Fitting a minibinder to sigma-24

The starting design is a 77-residue helical minibinder that lays its first helix in a hydrophobic groove of sigma-24, a bacterial RNA polymerase subunit. All structures and binding effects described here are predicted by computation, not measured in a laboratory.

Target sequence: MPNNPNPKKIYDQDTELIEKINSGRQDLFERLVLRYEQKLFNFGYRMCGDASDSEDLVQETFLNTFKYLKSFRFETKFKNWLYRVAASICIKKRRKSKHAPERELSLDEFIPREGEHMPSEIPNWASLPLDNVLNNELANIIKEAILSLPKKYRLVIVLRDLEGFSTLETAEILKLTASNVKVRLHRARLFLREHLKSYFSHDK

Starting binder: SISLDTALFALLFLAIFFPDPVDDVIEKFGWGDDDDDDDDDYEERMLKKIKEVLEELLERIKDPRAREFIEAIIKRI

Modelled complex:
Amino acid sequence: MPNNPNPKKIYDQDTELIEKINSGRQDLFERLVLRYEQKLFNFGYRMCGDASDSEDLVQETFLNTFKYLKSFRFETKFKNWLYRVAASICIKKRRKSKHAPERELSLDEFIPREGEHMPSEIPNWASLPLDNVLNNELANIIKEAILSLPKKYRLVIVLRDLEGFSTLETAEILKLTASNVKVRLHRARLFLREHLKSYFSHDK
Amino acid sequence: SISLDTALFALLFLAIFFPDPVDDVIEKFGWGDDDDDDDDDYEERMLKKIKEVLEELLERIKDPRAREFIEAIIKRI
Repeated sequence: MPNNPNPKKIYDQDTELIEKINSGRQDLFERLVLRYEQKLFNFGYRMCGDASDSEDLVQETFLNTFKYLKSFRFETKFKNWLYRVAASICIKKRRKSKHAPERELSLDEFIPREGEHMPSEIPNWASLPLDNVLNNELANIIKEAILSLPKKYRLVIVLRDLEGFSTLETAEILKLTASNVKVRLHRARLFLREHLKSYFSHDK
Repeated sequence: SISLDTALFALLFLAIFFPDPVDDVIEKFGWGDDDDDDDDDYEERMLKKIKEVLEELLERIKDPRAREFIEAIIKRI
């Protein structure tokens, strides 16, 4: 691409620092590491369920970032570019998480029929006290359900609903259309809803 | 008080069961990305953003149990 003649160059909090690094101040790369290391660890942990695997993801992400930072063209936020690197590493790794269920459910089982809408009704809370909803029990159930999703669906839930990226930013990070992100998010949420319904519907 | 993880999973829970209102609010306001450095106030700023999203959701979600859940989370933030 030529230099941005209709300048939609994204100027963000990292722009000046990256320009200094690329002009020769490689010692300043540690500042990017300090800024993003915990965020990337949290992303990796949400994706892998294991601290050791998350540390490996963080290390590999920064190694690739250091190697390819000069090819960053400021056409996106640096954070989004950095998460694209991390997501790519996560996708390429075929290691099953130690905390993932042994079998990931097929999301083909939840493909919406043409014209079908996701139900909006909340489950019957009478069987689950509010304190249980607010405690670690529900959070752990959701974490396990997320880890059972195939990675392509897990990535959209983690980026969109847990990391707070917009639909457009998530699409940019994952190299998808916004429409594809919405479809994957819809399917992932249907799977999570079914997992949670099973939990709430104990009548034994 | 409430941890950031608990508030995040509460919001995800609402997104699972009330996806349209949650997505409308998130698209309108955003909630996640903080432009600040990795300073000490990250968790506080994120909780404040989640609280704002939850307050907007009270205007959109009418289910009484969902409203009770949202109000309980807001109170703890």

Binder residues Phe9, Leu12, Phe13 and Ile16 sit among the target's Leu138, Ile142, Leu162 and Leu196. The fourth helix covers target Leu130, Val133 and Leu134, while acidic binder side chains pair with target Arg46, Arg160 and Arg189. This design is the current lead to begin with, and every substitution is made in the binder.

With leucine in place of Phe13 and glutamate in place of Asp33, predicted affinity stays about the same. Phe13 touches target Trp125, Leu138, Leu196 and Phe200, whereas leucine keeps only Trp125, and Glu33 finds no steady partner. The contacts do not explain why the lost packing costs so little.

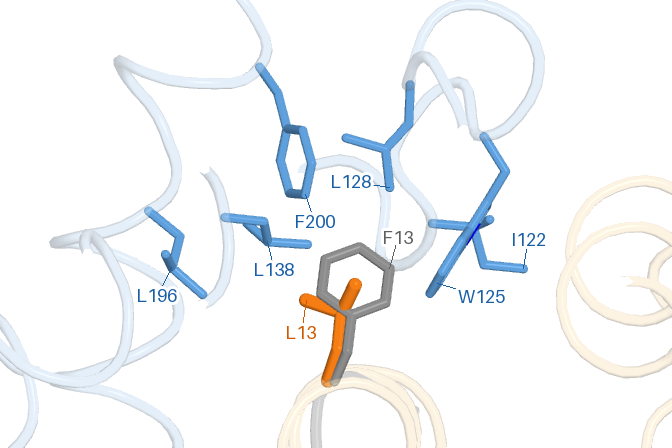
Leucine in place of Phe13 near target Trp125 and Leu138, with the old side chain gray, the new one orange and target residues blue. The close-ups each come from a single predicted structure, whose polar contacts are dashed; the text counts only contacts that most of the models share.

The next design has methionine in place of Leu8, glutamine in place of Phe17, serine in place of Glu27 and histidine in place of Trp31. The modelled interface deteriorates sharply. Gln17 trades target Ile122, Pro123, Arg193 and Leu196 for Trp125, His31 retains only target Gly164, and Ser27 loses the salt bridge to target Arg160. Removing two large aromatic surfaces may contribute.

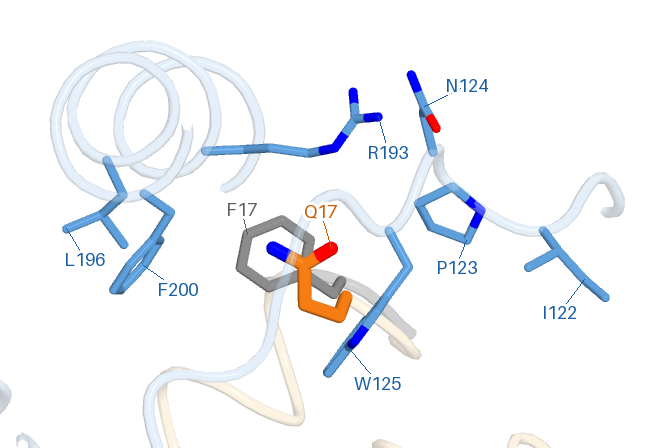
Glutamine in place of Phe17, with target Ile122, Trp125 and Arg193.

Isoleucine in place of Phe18, threonine in place of Ile26, proline in place of Glu27 and glutamate in place of Asp38 together decrease predicted affinity. Ile18 only grazes target Ser120 and Ile122, where the ring had rested. Thr26 hydrogen-bonds to target Arg160, but Pro27 gives up its salt bridge and, lacking a backbone amide hydrogen, may unsettle the second helix.

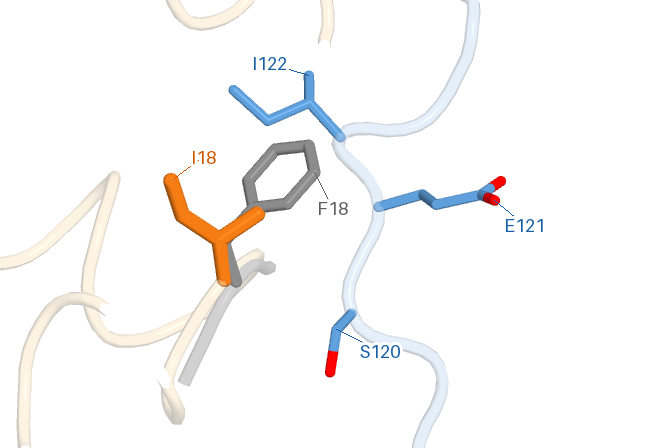
Isoleucine in place of Phe18, beside target Ser120 and Ile122.

Alanine in place of Phe13 and leucine in place of Asp37 leave the modelled interface about as good as before. Most packing at position 13 disappears, as does Asp37's salt bridge to target Arg35. Binder neighbours may compensate, since Leu14 now reaches target Trp125 and Phe17 reaches target Phe200.

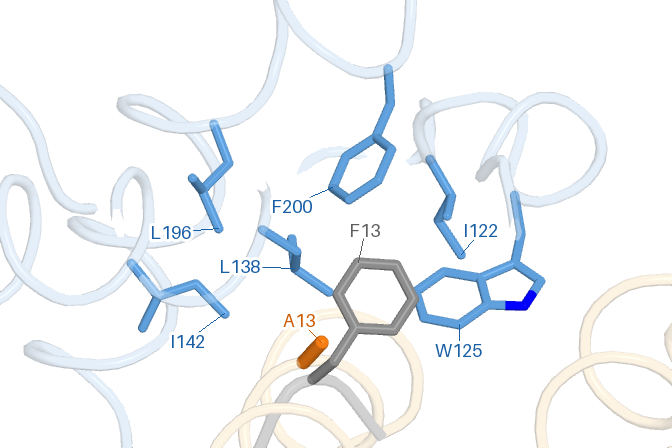
Alanine in place of Phe13, among target Trp125, Leu138 and Phe200.

With proline in place of Leu8, glutamate in place of Asp63, phenylalanine in place of Arg65 and leucine in place of Phe69, predicted affinity holds steady. Pro8 meets target Leu162, Phe65 rests on target Ala126 and Leu130, and Leu69 exchanges target Trp125 for Leu134. The new packing may offset the lost salt bridge between binder Asp5 and target Arg46.

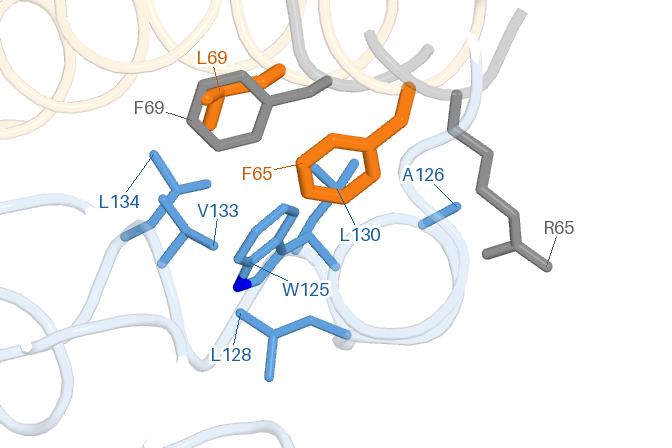
Leucine in place of Phe69 and phenylalanine in place of Arg65, near target Ala126, Leu130 and Val133.

Next come glutamate in place of Asp5, leucine in place of Phe9, tyrosine in place of Ala10 and asparagine in place of Asp35. The modelled interface improves, and this design becomes the current lead. Ala10 had no steady contact, but tyrosine lies against target Leu134, Leu138 and Ala139 and hydrogen-bonds to the backbone of Asn135. Glu5 keeps the bridge to target Arg46, Leu9 lets go of target Leu162, and Asn35 remains peripheral. A ring with a polar tip suits a greasy patch edged by backbone, so tyrosine is the likeliest contributor, though it is not tested alone.

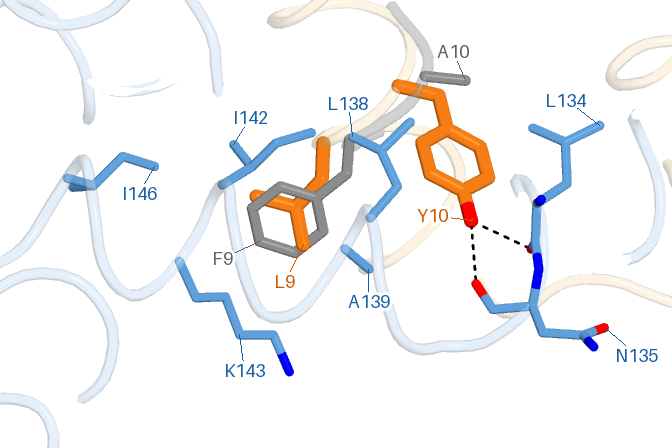
Leucine in place of Phe9 and tyrosine in place of Ala10, with target Asn135, Leu138 and Ile142.

Given alanine in place of Glu5, valine in place of Tyr10, leucine in place of Arg65 and lysine in place of Arg76, predicted affinity decreases greatly. Positions 5 and 76 lose salt bridges to target Arg46 and Asp131, and valine appears too short to cover tyrosine's patch. Leu65 swaps a hydrogen bond to target Asn124 for contact with Trp125.

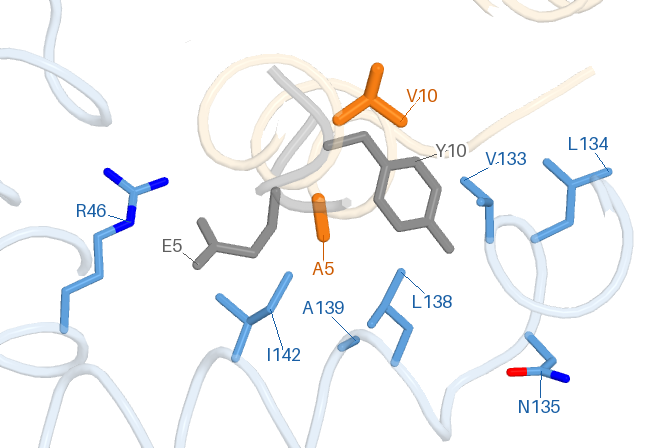
Valine in place of Tyr10 and alanine in place of Glu5, with target Arg46, Asn135 and Leu138.

Aspartate in place of Glu5 and arginine in place of Asp34 make little difference to predicted affinity. Asp5 pairs with target Arg46 and Lys143, suggesting that either acid serves. Arg34 adds contacts with target Glu163 and Gly164, without evident benefit.

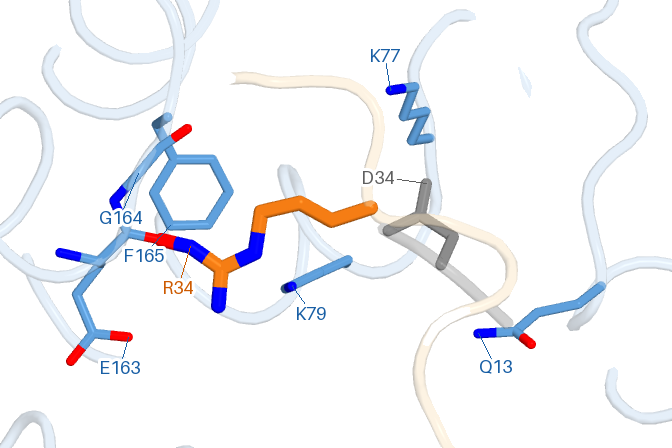
Arginine in place of Asp34, near target Glu163 and Gly164.

Another design carries glutamine in place of Asp23, tyrosine in place of Asp37, isoleucine in place of Glu68 and leucine in place of Ile73. The modelled interface neither improves nor deteriorates appreciably. Gln23 replaces salt bridges to target Arg160 and Arg189 with a hydrogen bond to Arg160, perhaps balanced by less repulsion from target Asp161. Ile68 settles against target Leu130, while Tyr37 and Leu73 hardly engage.

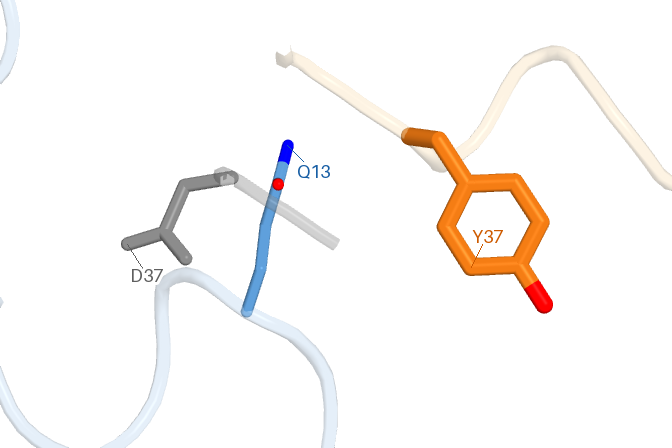
Tyrosine in place of Asp37 near target Gln13, with the old binder laid onto the new pose.

With glutamate in place of Ala15 and methionine in place of Ile26, predicted affinity increases, and both substitutions join the current lead. Alanine only brushed the target, but glutamate forms salt bridges with target Arg160 and Arg189, which plausibly outweigh the like charge of nearby Asp161. Flexible Met26 lies against that same Arg160, which isoleucine was scarcely reaching. Either substitution, or both, could be responsible.

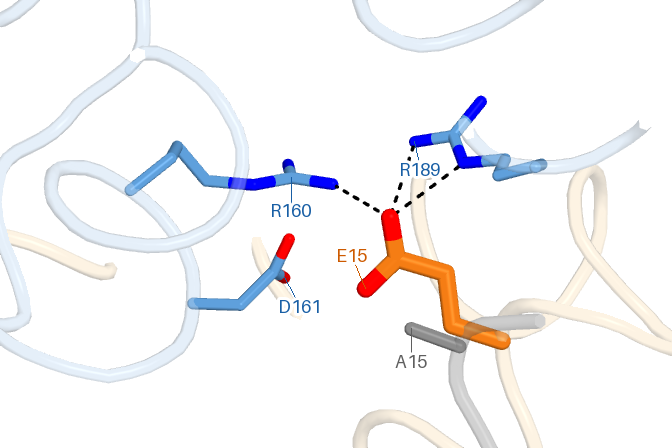
Glutamate in place of Ala15, with target Arg160, Asp161 and Arg189.

Tyrosine in place of Phe13, glycine in place of Asp37, methionine in place of Ile73 and glutamate in place of Arg76 leave predicted affinity roughly level. Tyr13 loses target Trp125 and Phe200 but hydrogen-bonds to the backbone of Ser127, possibly an even trade. Glu76 still touches target Leu134, and the other two make little contact.

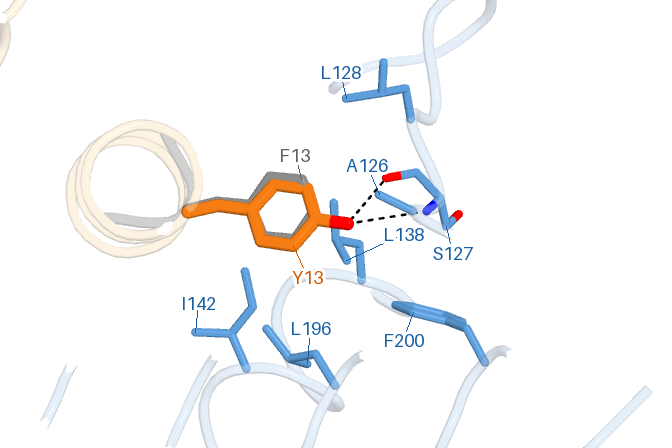
Tyrosine in place of Phe13, with target Ser127, Leu138 and Leu196.

When the binder takes phenylalanine in place of Leu8, isoleucine in place of Leu9, tryptophan in place of Tyr10 and leucine in place of Phe69, the modelled interface deteriorates badly. Trp10 still covers the patch but lacks tyrosine's hydrogen bonds to the target backbone at Val133 and Asn135. Ile9 loses target Leu162, which Phe8 keeps, and binder Glu5 turns from target Arg46 to Lys143. Reshaping three adjacent side chains may disturb how the first helix sits.

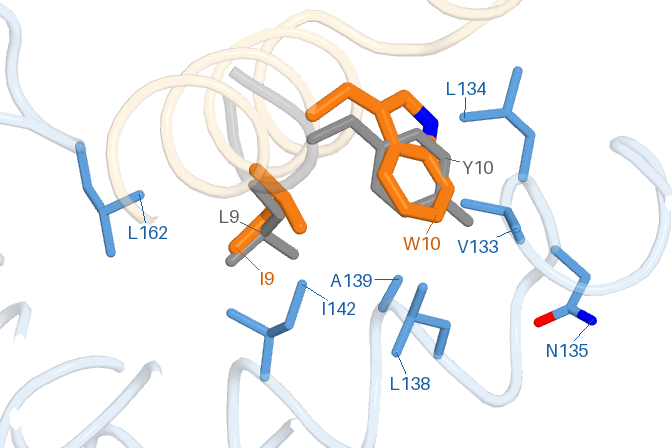
Tryptophan in place of Tyr10 and isoleucine in place of Leu9, with target Val133, Asn135 and Leu162.

Lysine in place of Glu5 and valine in place of Thr6 bring a large decrease in predicted affinity. Val6 gains contact with target Ala139, but Lys5 breaks the salt bridge and puts a positive charge near target Arg46. An earlier design tolerated losing that bridge, so repulsion may add to the cost.

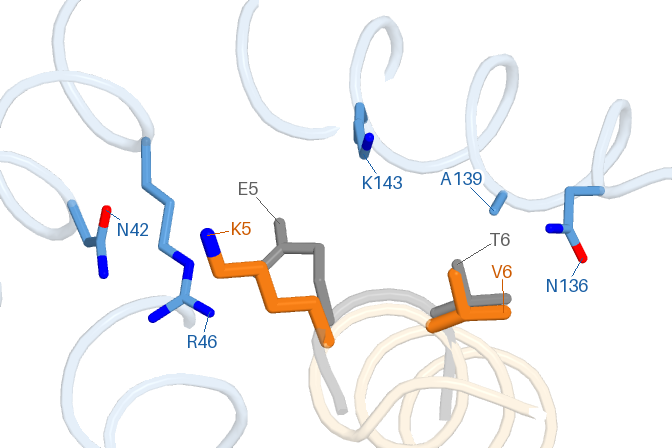
Lysine in place of Glu5 and valine in place of Thr6, near target Arg46 and Ala139.

With serine in place of Phe13, aspartate in place of Asn35, asparagine in place of Asp63 and glutamate in place of Arg76, the modelled interface deteriorates. Ser13 gives up the ring's packing, and Asn63 shifts from target Trp125 to Ile122. Asp35 loses the contacts with target Lys79 and Phe165 that asparagine makes in the current lead. Since alanine was tolerated at position 13, serine's polarity or the loop changes seem likelier causes than size alone.

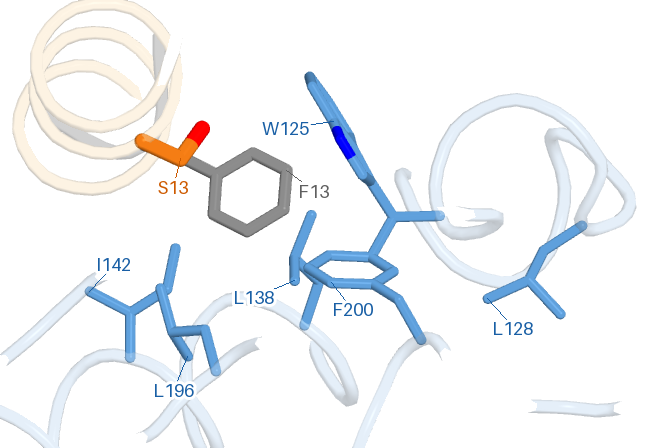
Serine in place of Phe13, among target Trp125, Ile142 and Phe200.

Phenylalanine in place of both Leu9 and Trp31, glutamate in place of Asp36 and tyrosine in place of Phe69 decrease predicted affinity steeply. Phe31 cannot supply tryptophan's hydrogen bond to the backbone of target Arg160. Glu36 loses target Lys77 and Gln13, and Tyr69 loses target Leu138, although Phe9 adds target Ile146. Binder Glu15 and Met26 also lose their hold on target Arg160, suggesting that this whole cluster loosens.

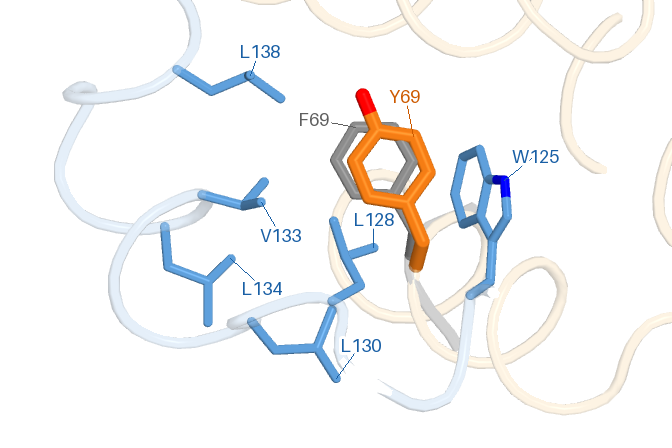
Tyrosine in place of Phe69, with target Trp125, Leu130 and Leu138.

The best design overall carries Glu5, Leu9, Tyr10, Glu15, Met26 and Asn35. Its modelled interface improves greatly on the start and is predicted with confidence.

Final binder: SISLETALLYLLFLEIFFPDPVDDVMEKFGWGDDNDDDDDDYEERMLKKIKEVLEELLERIKDPRAREFIEAIIKRI

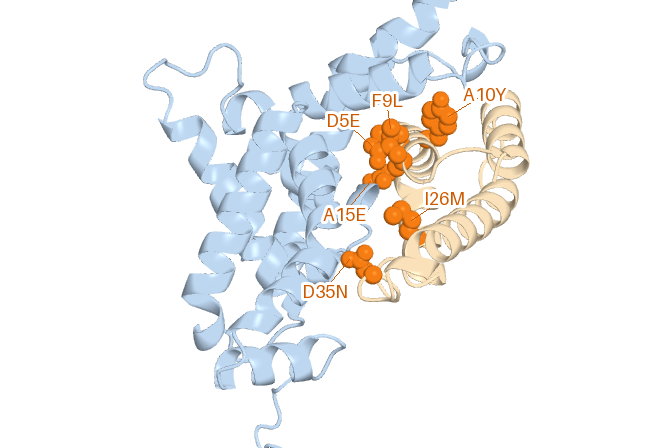
The final complex, with the target pale blue, the binder pale orange and side chains that differ from the start as orange spheres.

The predictions favor a binder whose first helix fills the groove with hydrophobic side chains at positions 9, 12, 16 and 17, with tyrosine at 10 offering both packing and hydrogen bonds to the target backbone. Position 13 is more forgiving, accepting leucine, alanine or tyrosine. Around that core, they favor an acid at 5 facing target Arg46, glutamate at 15 facing target Arg160 and Arg189, methionine at 26 and tryptophan at 31 nearby, and a hydrophobic residue at 69. Because substitutions came in groups, the cautions are inferences: avoid alanine or lysine at 5, valine or tryptophan at 10, serine at 13, glutamine at 17, proline at 27 and smaller rings at 31.